Scientist: How does a small protein grip a surface where greasy side chains lie among charged ones, and where every polar group it buries needs a partner to replace water? That is the problem at this site on a putative bacterial universal stress protein.

The target is: MKVLVAVDGSECSSHAVDALLERLWAKGTEFMVLSVNEPIYYEYAVPTSSAYVEQLNEARLEFKNYLSKLVIGVAGKIKEKLGIDAETRVAEGSIAESIVDEAESWNADLIVMGSHGRKGLQKFILGSVAEKVATHAPCSVEIVKTKQHETK

The starting design, a 66-residue minibinder, is: MSKKLTPISEPRSAEFEDPESGNTVTITAQRERDDDGEEWWRLLFVPDGNIPAELLNEGADYLVSQ

Modelled complex:
Amino acid sequence: MKVLVAVDGSECSSHAVDALLERLWAKGTEFMVLSVNEPIYYEYAVPTSSAYVEQLNEARLEFKNYLSKLVIGVAGKIKEKLGIDAETRVAEGSIAESIVDEAESWNADLIVMGSHGRKGLQKFILGSVAEKVATHAPCSVEIVKTKQHETK
Amino acid sequence: MSKKLTPISEPRSAEFEDPESGNTVTITAQRERDDDGEEWWRLLFVPDGNIPAELLNEGADYLVSQ
């Protein structure tokens, strides 16, 4: 069984990892820990100055480094608790599309991810990323949703 | 840091059908509690074909509203 674990450092994704670590998995189960770095250039903005562009690039690199540490840390937890050497990857691009594409190319049997909490009148159970993944995934999707008592 | 998630309800499961395609999704929902006492939903989506987002949202909302 091949399990793709999508993480972004949110409370939801952290709880999805915690749930994963407390379960029994069939022998031979493989894990990949994926995070996605969504680049700013998907919104074409006219550069205003070289210094501003350099600050944006530094922020993007720092965030990519953060995501790299995040997936390695989660893989470390999987190794510690389950004894499995998980693969790690940081993809570039649209978050939901990247998760679905990786699940397809890696031939995942299950995607595990967190959901975004809702604000207001409980209009949506799923965050927009989780909705798109569940809609388009080539496999089963497990989603861990944050607190039900979010703002009403 | 690792938190223990403890089920606090029986799983609820239902199958939802898209009338246009005939494709289905089985949705299972279960409440869990962490070590801090916070409550969470665990949702499992098992599709049989492409499923419109509206069906996923309505199905999930139905199960968590029980």

Colleague: The structures and binding effects here are all computed, with no experimental measurement behind them. The starting design has no reliable predicted position on the target. It is our first template, meaning the best design so far, against which each mutant is judged.

Scientist: Does E39D with I51M leave the target bound more firmly than the template does?

Colleague: No, about as firmly, by prediction. An acid on the binder's third strand gets shorter and a branched loop residue becomes a flexible one, but the binder still finds no definite placement.

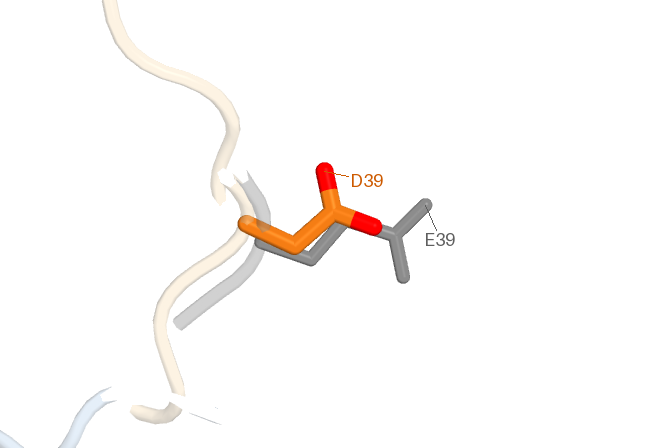
E39D, with no target residue near enough to draw; close-ups show the old side chain in gray, the new in orange and target residues in blue. The close-ups each come from a single predicted structure, whose polar contacts are dashed; a bond that most other predictions lack is treated as absent in the text.

Scientist: If we make E38D and V64K, do we lose affinity?

Colleague: Yes, predicted affinity falls. The pair shortens a third-strand acid and puts a charge in place of a hydrophobic helix residue. Neither design docks convincingly, so contacts cannot explain the drop.

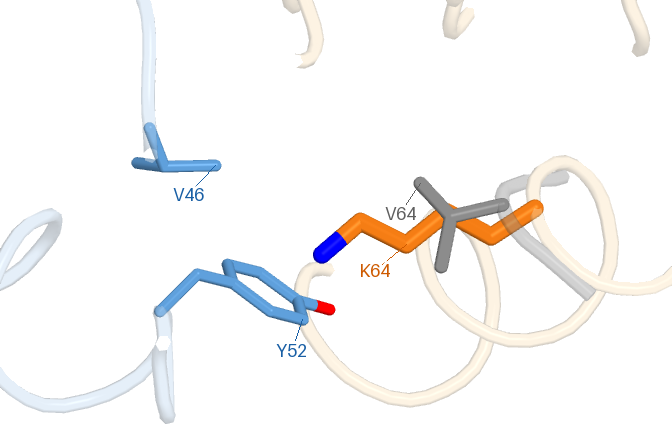
V64K near target V46 and Y52, with the old binder laid onto the new pose.

Scientist: Could K3R boost binding?

Colleague: No, binding is expected to stay level. This loop position near the binder's N-terminus keeps its positive charge, and the docking stays uncertain.

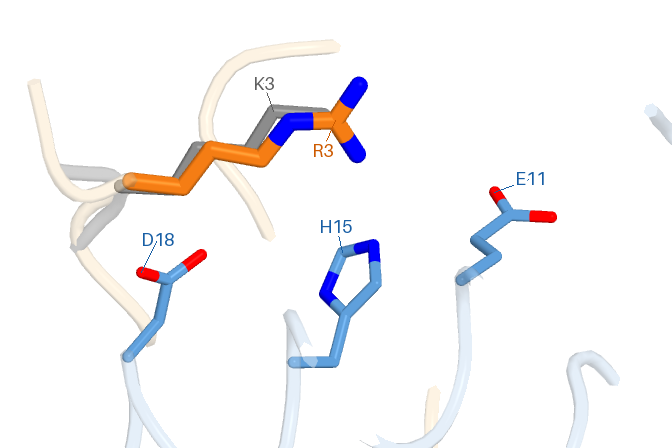
K3R with target E11, H15 and D18.

Scientist: Is the R42K mutant predicted to be the better binder?

Colleague: No, it is predicted to be comparable. Exchanging one long basic side chain for another on the third strand does not settle the binder onto the target.

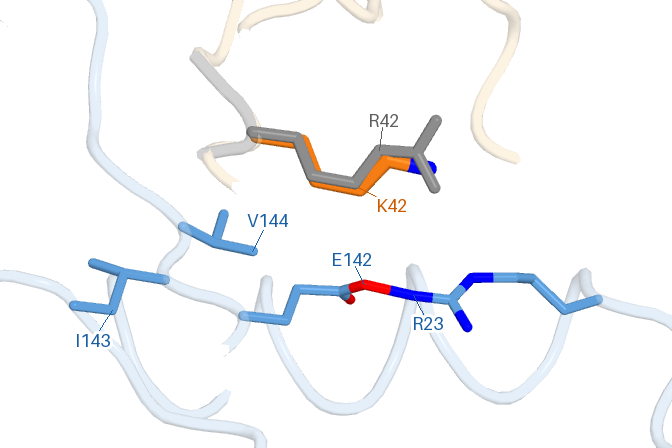
R42K with target R23, E142, I143 and V144.

Scientist: Is the version with V46A and L56Y a better binder than the template?

Colleague: No, the predictions put them on par. A third-strand side chain shrinks while a helix leucine becomes aromatic. Opposing effects could cancel, but there is no trustworthy interface in which to check.

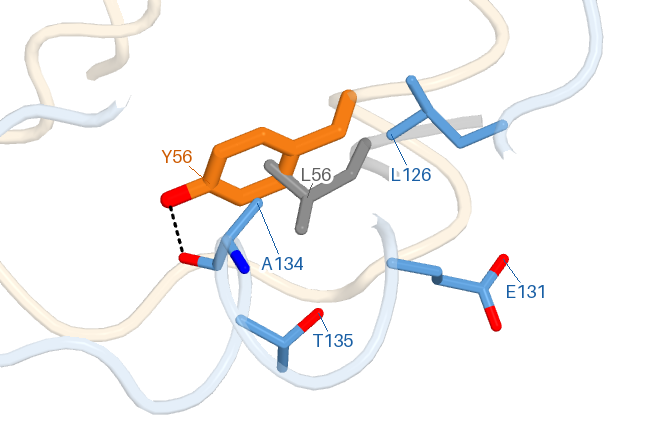
L56Y with target L126, E131, A134 and T135.

Scientist: Is S2H stronger or weaker than the template?

Colleague: Neither, it is modelled as about equal. Histidine adds a polar ring to the N-terminal loop, with no dependable contact before or after.

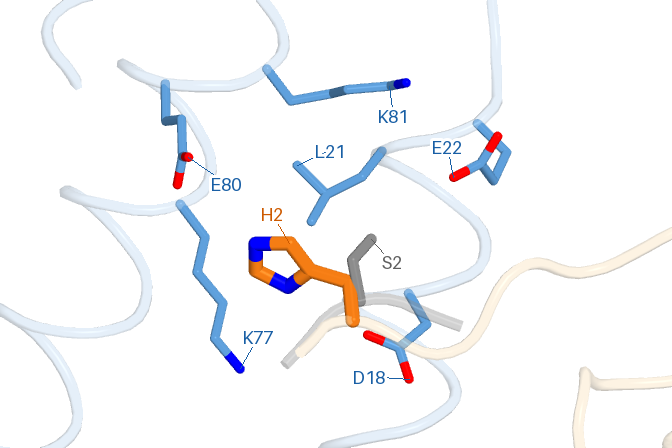
S2H with target D18, L21, E22, K77, E80 and K81.

Scientist: Do L44M and N57K together hold the target more firmly?

Colleague: No, less firmly, in the prediction. The third strand gains a more flexible hydrophobic residue and the helix trades a neutral amide for a positive charge. With the placement unresolved, neither mutation can be singled out.

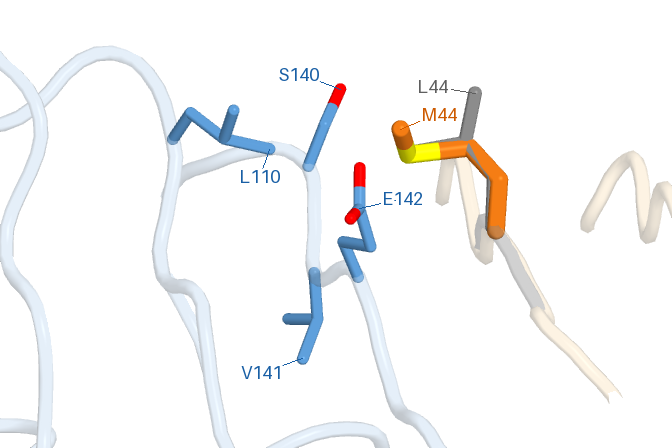
L44M with target L110, S140, V141 and E142.

Scientist: Does F45K cost us affinity?

Colleague: Yes, computed affinity drops. A third-strand aromatic ring gives way to a charged chain. Lysine is costly to bury, which might matter, but no credible complex shows whether it is buried.

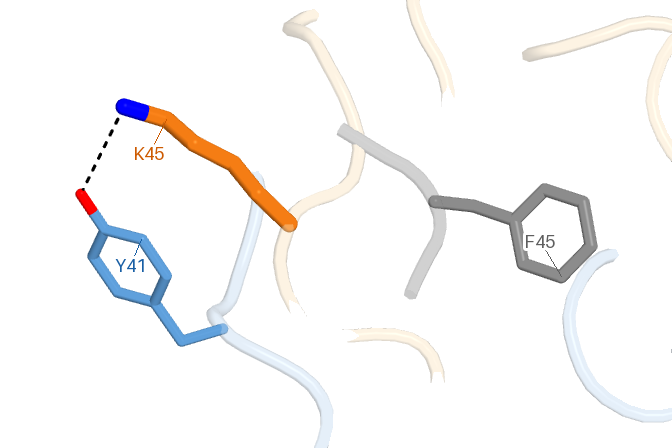
F45K near target Y41, with the old binder laid onto the new pose.

Scientist: Could E38H with V46L improve binding?

Colleague: No, the pair is predicted to reduce it. The third strand loses a negative charge and gains hydrophobic bulk. The docking remains ambiguous, and so does the cause.

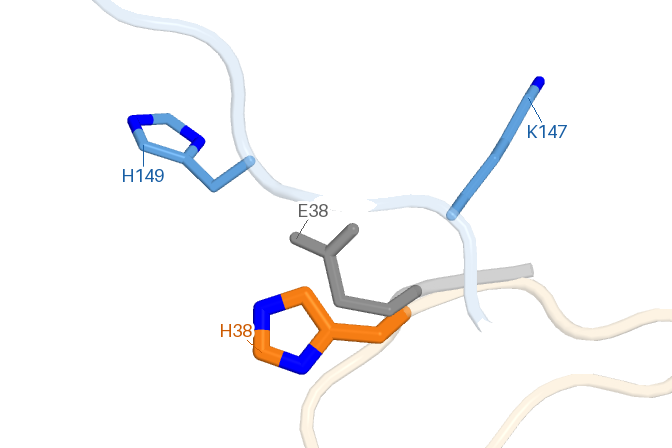
E38H with target K147 and H149.

Scientist: Does F45W come out as the better binder?

Colleague: No, it is predicted worse. Tryptophan keeps this strand position aromatic but enlarges it, so aromatic character alone seems insufficient. There are no reliable contacts to say more.

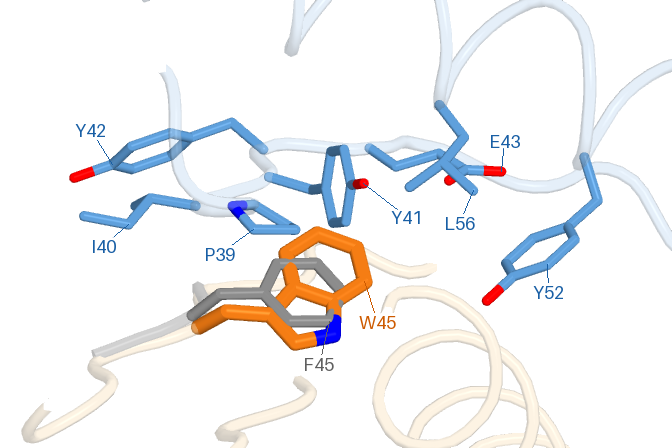
F45W near target P39, I40, Y41, Y42, E43, Y52 and L56, with the old binder laid onto the new pose.

Scientist: Is the mutant with L43R and F45Y better than the template?

Colleague: No, it is expected to be a poorer binder. Both mutations add polarity to the same face of the third strand, through a charge and a hydroxyl. Again, no well-defined interface emerges.

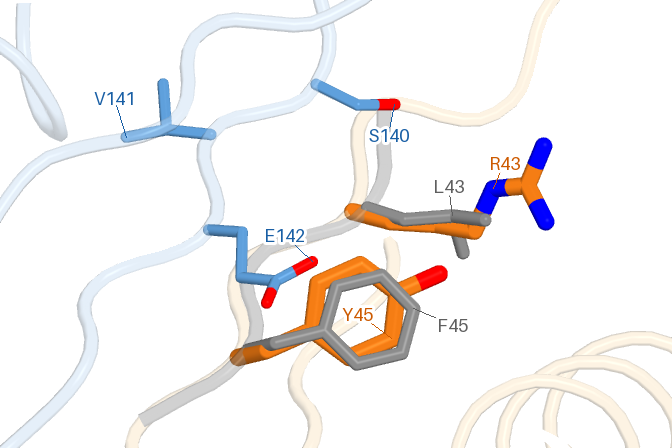
F45Y and L43R near target S140, V141 and E142, with the old binder laid onto the new pose.

Scientist: Is F45Y with A53L stronger or weaker?

Colleague: Weaker, by prediction, and still without a clear placement. This time the strand tyrosine comes with a bulkier helix residue. Both F45Y mutants do worse, which casts suspicion on the tyrosine, although it never appears alone.

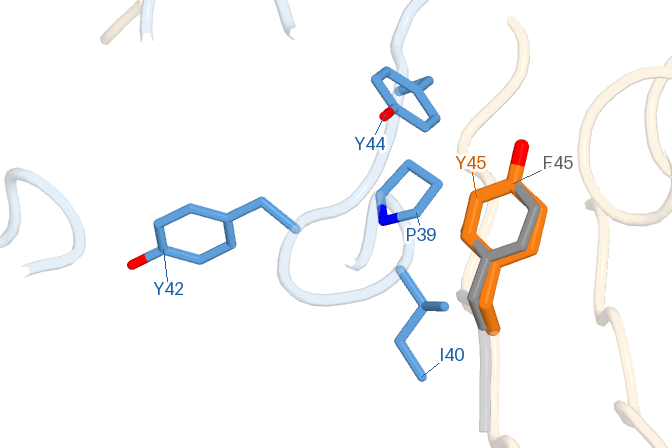
F45Y near target P39, I40, Y42 and Y44, with the old binder laid onto the new pose.

Scientist: Does L43F give a firmer hold on the target?

Colleague: No, the modelled hold is about the same. The strand residue stays hydrophobic as it grows into a ring, and the binder's position stays uncertain. The starting design remains the template.

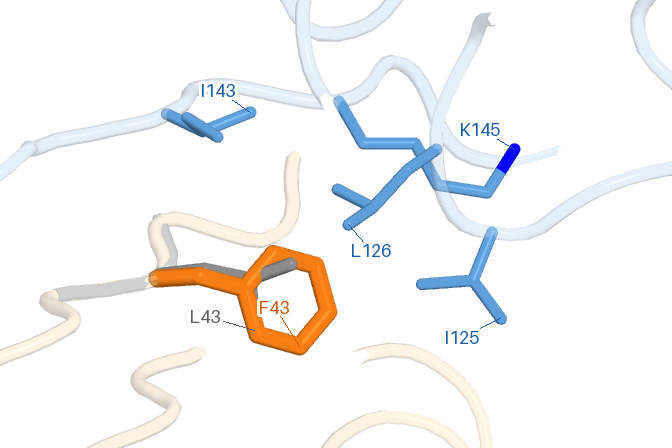
L43F with target I125, L126, I143 and K145.

Scientist: If we make P47K, does affinity suffer?

Colleague: No, we gain predicted affinity, and a well-defined complex appears. The proline on the binder's third strand had no contacts we could trust. The lysine hydrogen-bonds to the backbone of target A134, T135 and A137, where a helix ends and a loop begins.

Carbonyls at a helix's C-terminal end lack their usual helical partners and carry partial negative charge, so a lysine plausibly caps them. Removing proline also restores a backbone NH and may make the strand more regular. This mutant becomes the template.

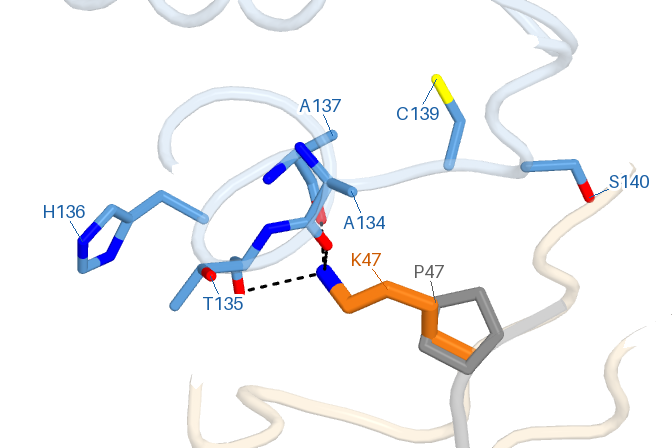
P47K with target A134, T135, H136, A137, C139 and S140.

Scientist: Could F45L with L56I strengthen binding?

Colleague: Yes, it is predicted to. On the binder's third strand, L45 keeps the backbone hydrogen bond that F45 makes with target V141, but gives up the ring's packing against I143. In the helix, L56 touches target A134 and T135, whereas I56 touches only A134.

Elsewhere, binder L44 loses contact with target E142, while binder R31 and E39 come to rest against target K147, with E39 forming a salt bridge. Since the mutated residues themselves lose contacts, I infer that their new shapes let the binder seat itself better overall. Neither mutation can take the credit alone, and both go into the template.

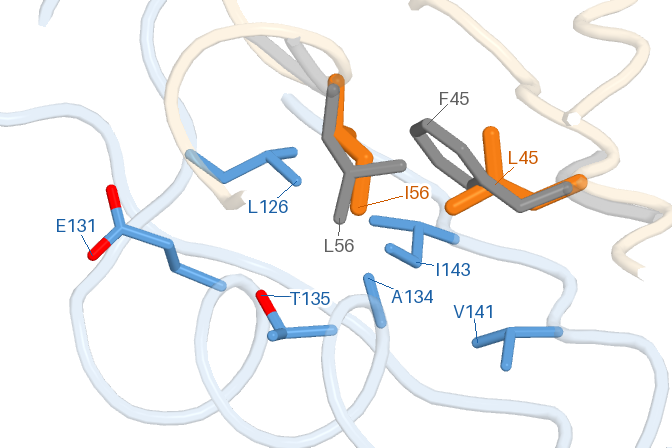
F45L and L56I with target L126, E131, A134, T135, V141 and I143.

Scientist: Is the mutant with W41Y and D61E predicted to be the better binder?

Colleague: Yes, it is predicted better. On the third strand, Y41 does what the tryptophan does, lying against target F124 and K147 and pairing its backbone with K145. In the helix, D61 touches target K123 and F124 and hydrogen-bonds to the F124 backbone, while the longer E61 keeps only the packing against F124.

The backbone of binder I51 gains a hydrogen bond to target T135. Meanwhile, binder K3 loses its hydrogen bond to target D18, and binder L5 and R31 lose their packing against target A19 and K147, respectively. A small shift toward T135 may help, but the contacts do not clearly explain the gain or separate the mutations. Both are carried into the template.

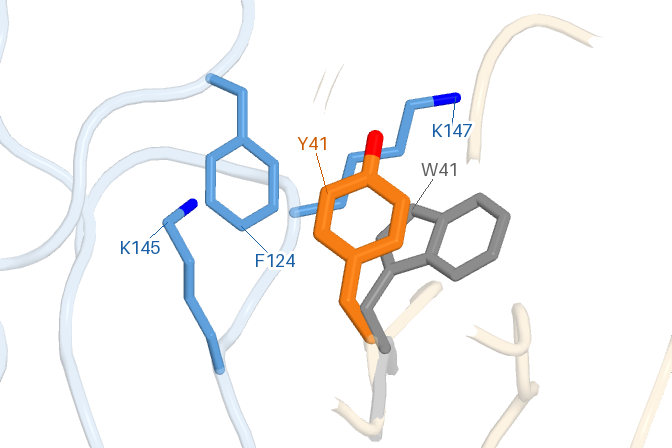
W41Y with target F124, K145 and K147.

Scientist: Is the version with Y41L and K47N a better binder than the template?

Colleague: No, it is predicted to be far poorer, and the well-defined complex disappears. In the template, these third-strand residues hold opposite ends of the interface: Y41 against target F124 and K147, and K47 at the backbone of A134, T135 and A137. Leucine lacks the flat ring, and asparagine is shorter than lysine and uncharged. Either loss might undo the docking, and we cannot tell which matters more. The template stays as it is.

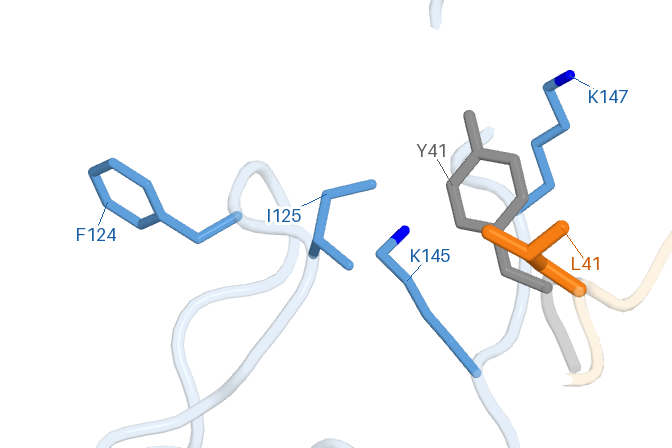
Y41L with target F124, I125, K145 and K147.

Scientist: Which design is best overall?

Colleague: The one carrying P47K, F45L, L56I, W41Y and D61E. It is predicted to bind far better than the starting design, with a confidently modelled interface.

Its sequence is: MSKKLTPISEPRSAEFEDPESGNTVTITAQRERDDDGEEWYRLLLVKDGNIPAELINEGAEYLVSQ

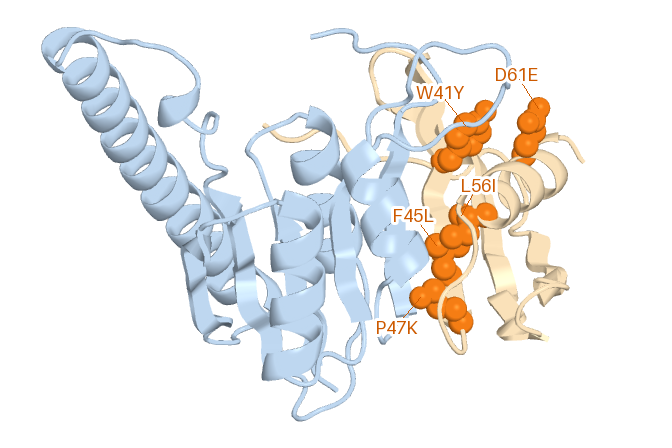
The whole final complex, with the target in pale blue, the binder in pale orange and side chains that differ from the start as orange spheres.

Scientist: So what does this target want from a binder?

Colleague: The predictions favor a strand laid alongside the target's own, with the backbones of binder residues 39, 41, 43 and 45 hydrogen-bonded to target K147, K145, I143 and V141. The best-supported side-chain choice is lysine at binder position 47, reaching the backbone around target A134 to A137, because that mutation improves the prediction by itself.

At the strand's other end, they favor an acid at binder 39 for target K147 and an aromatic ring at 41 beside F124. Binder W40 lies against target E11, C12, H15, K145 and T146, though it is never varied. Moderately sized hydrophobic residues suit the middle, with binder L43 on target F124 and L45 on A134 and V141. The binder's helix adds I56 against target A134, A60 and E61 against F124, and the amide of N57 hydrogen-bonded to E131 and the L126 backbone.

The predictions argue against proline at binder 47, and against giving up the ring at 41 and the lysine at 47 together. Lysine, tryptophan and probably tyrosine at 45 are also disfavored, though that evidence comes from designs with no settled placement.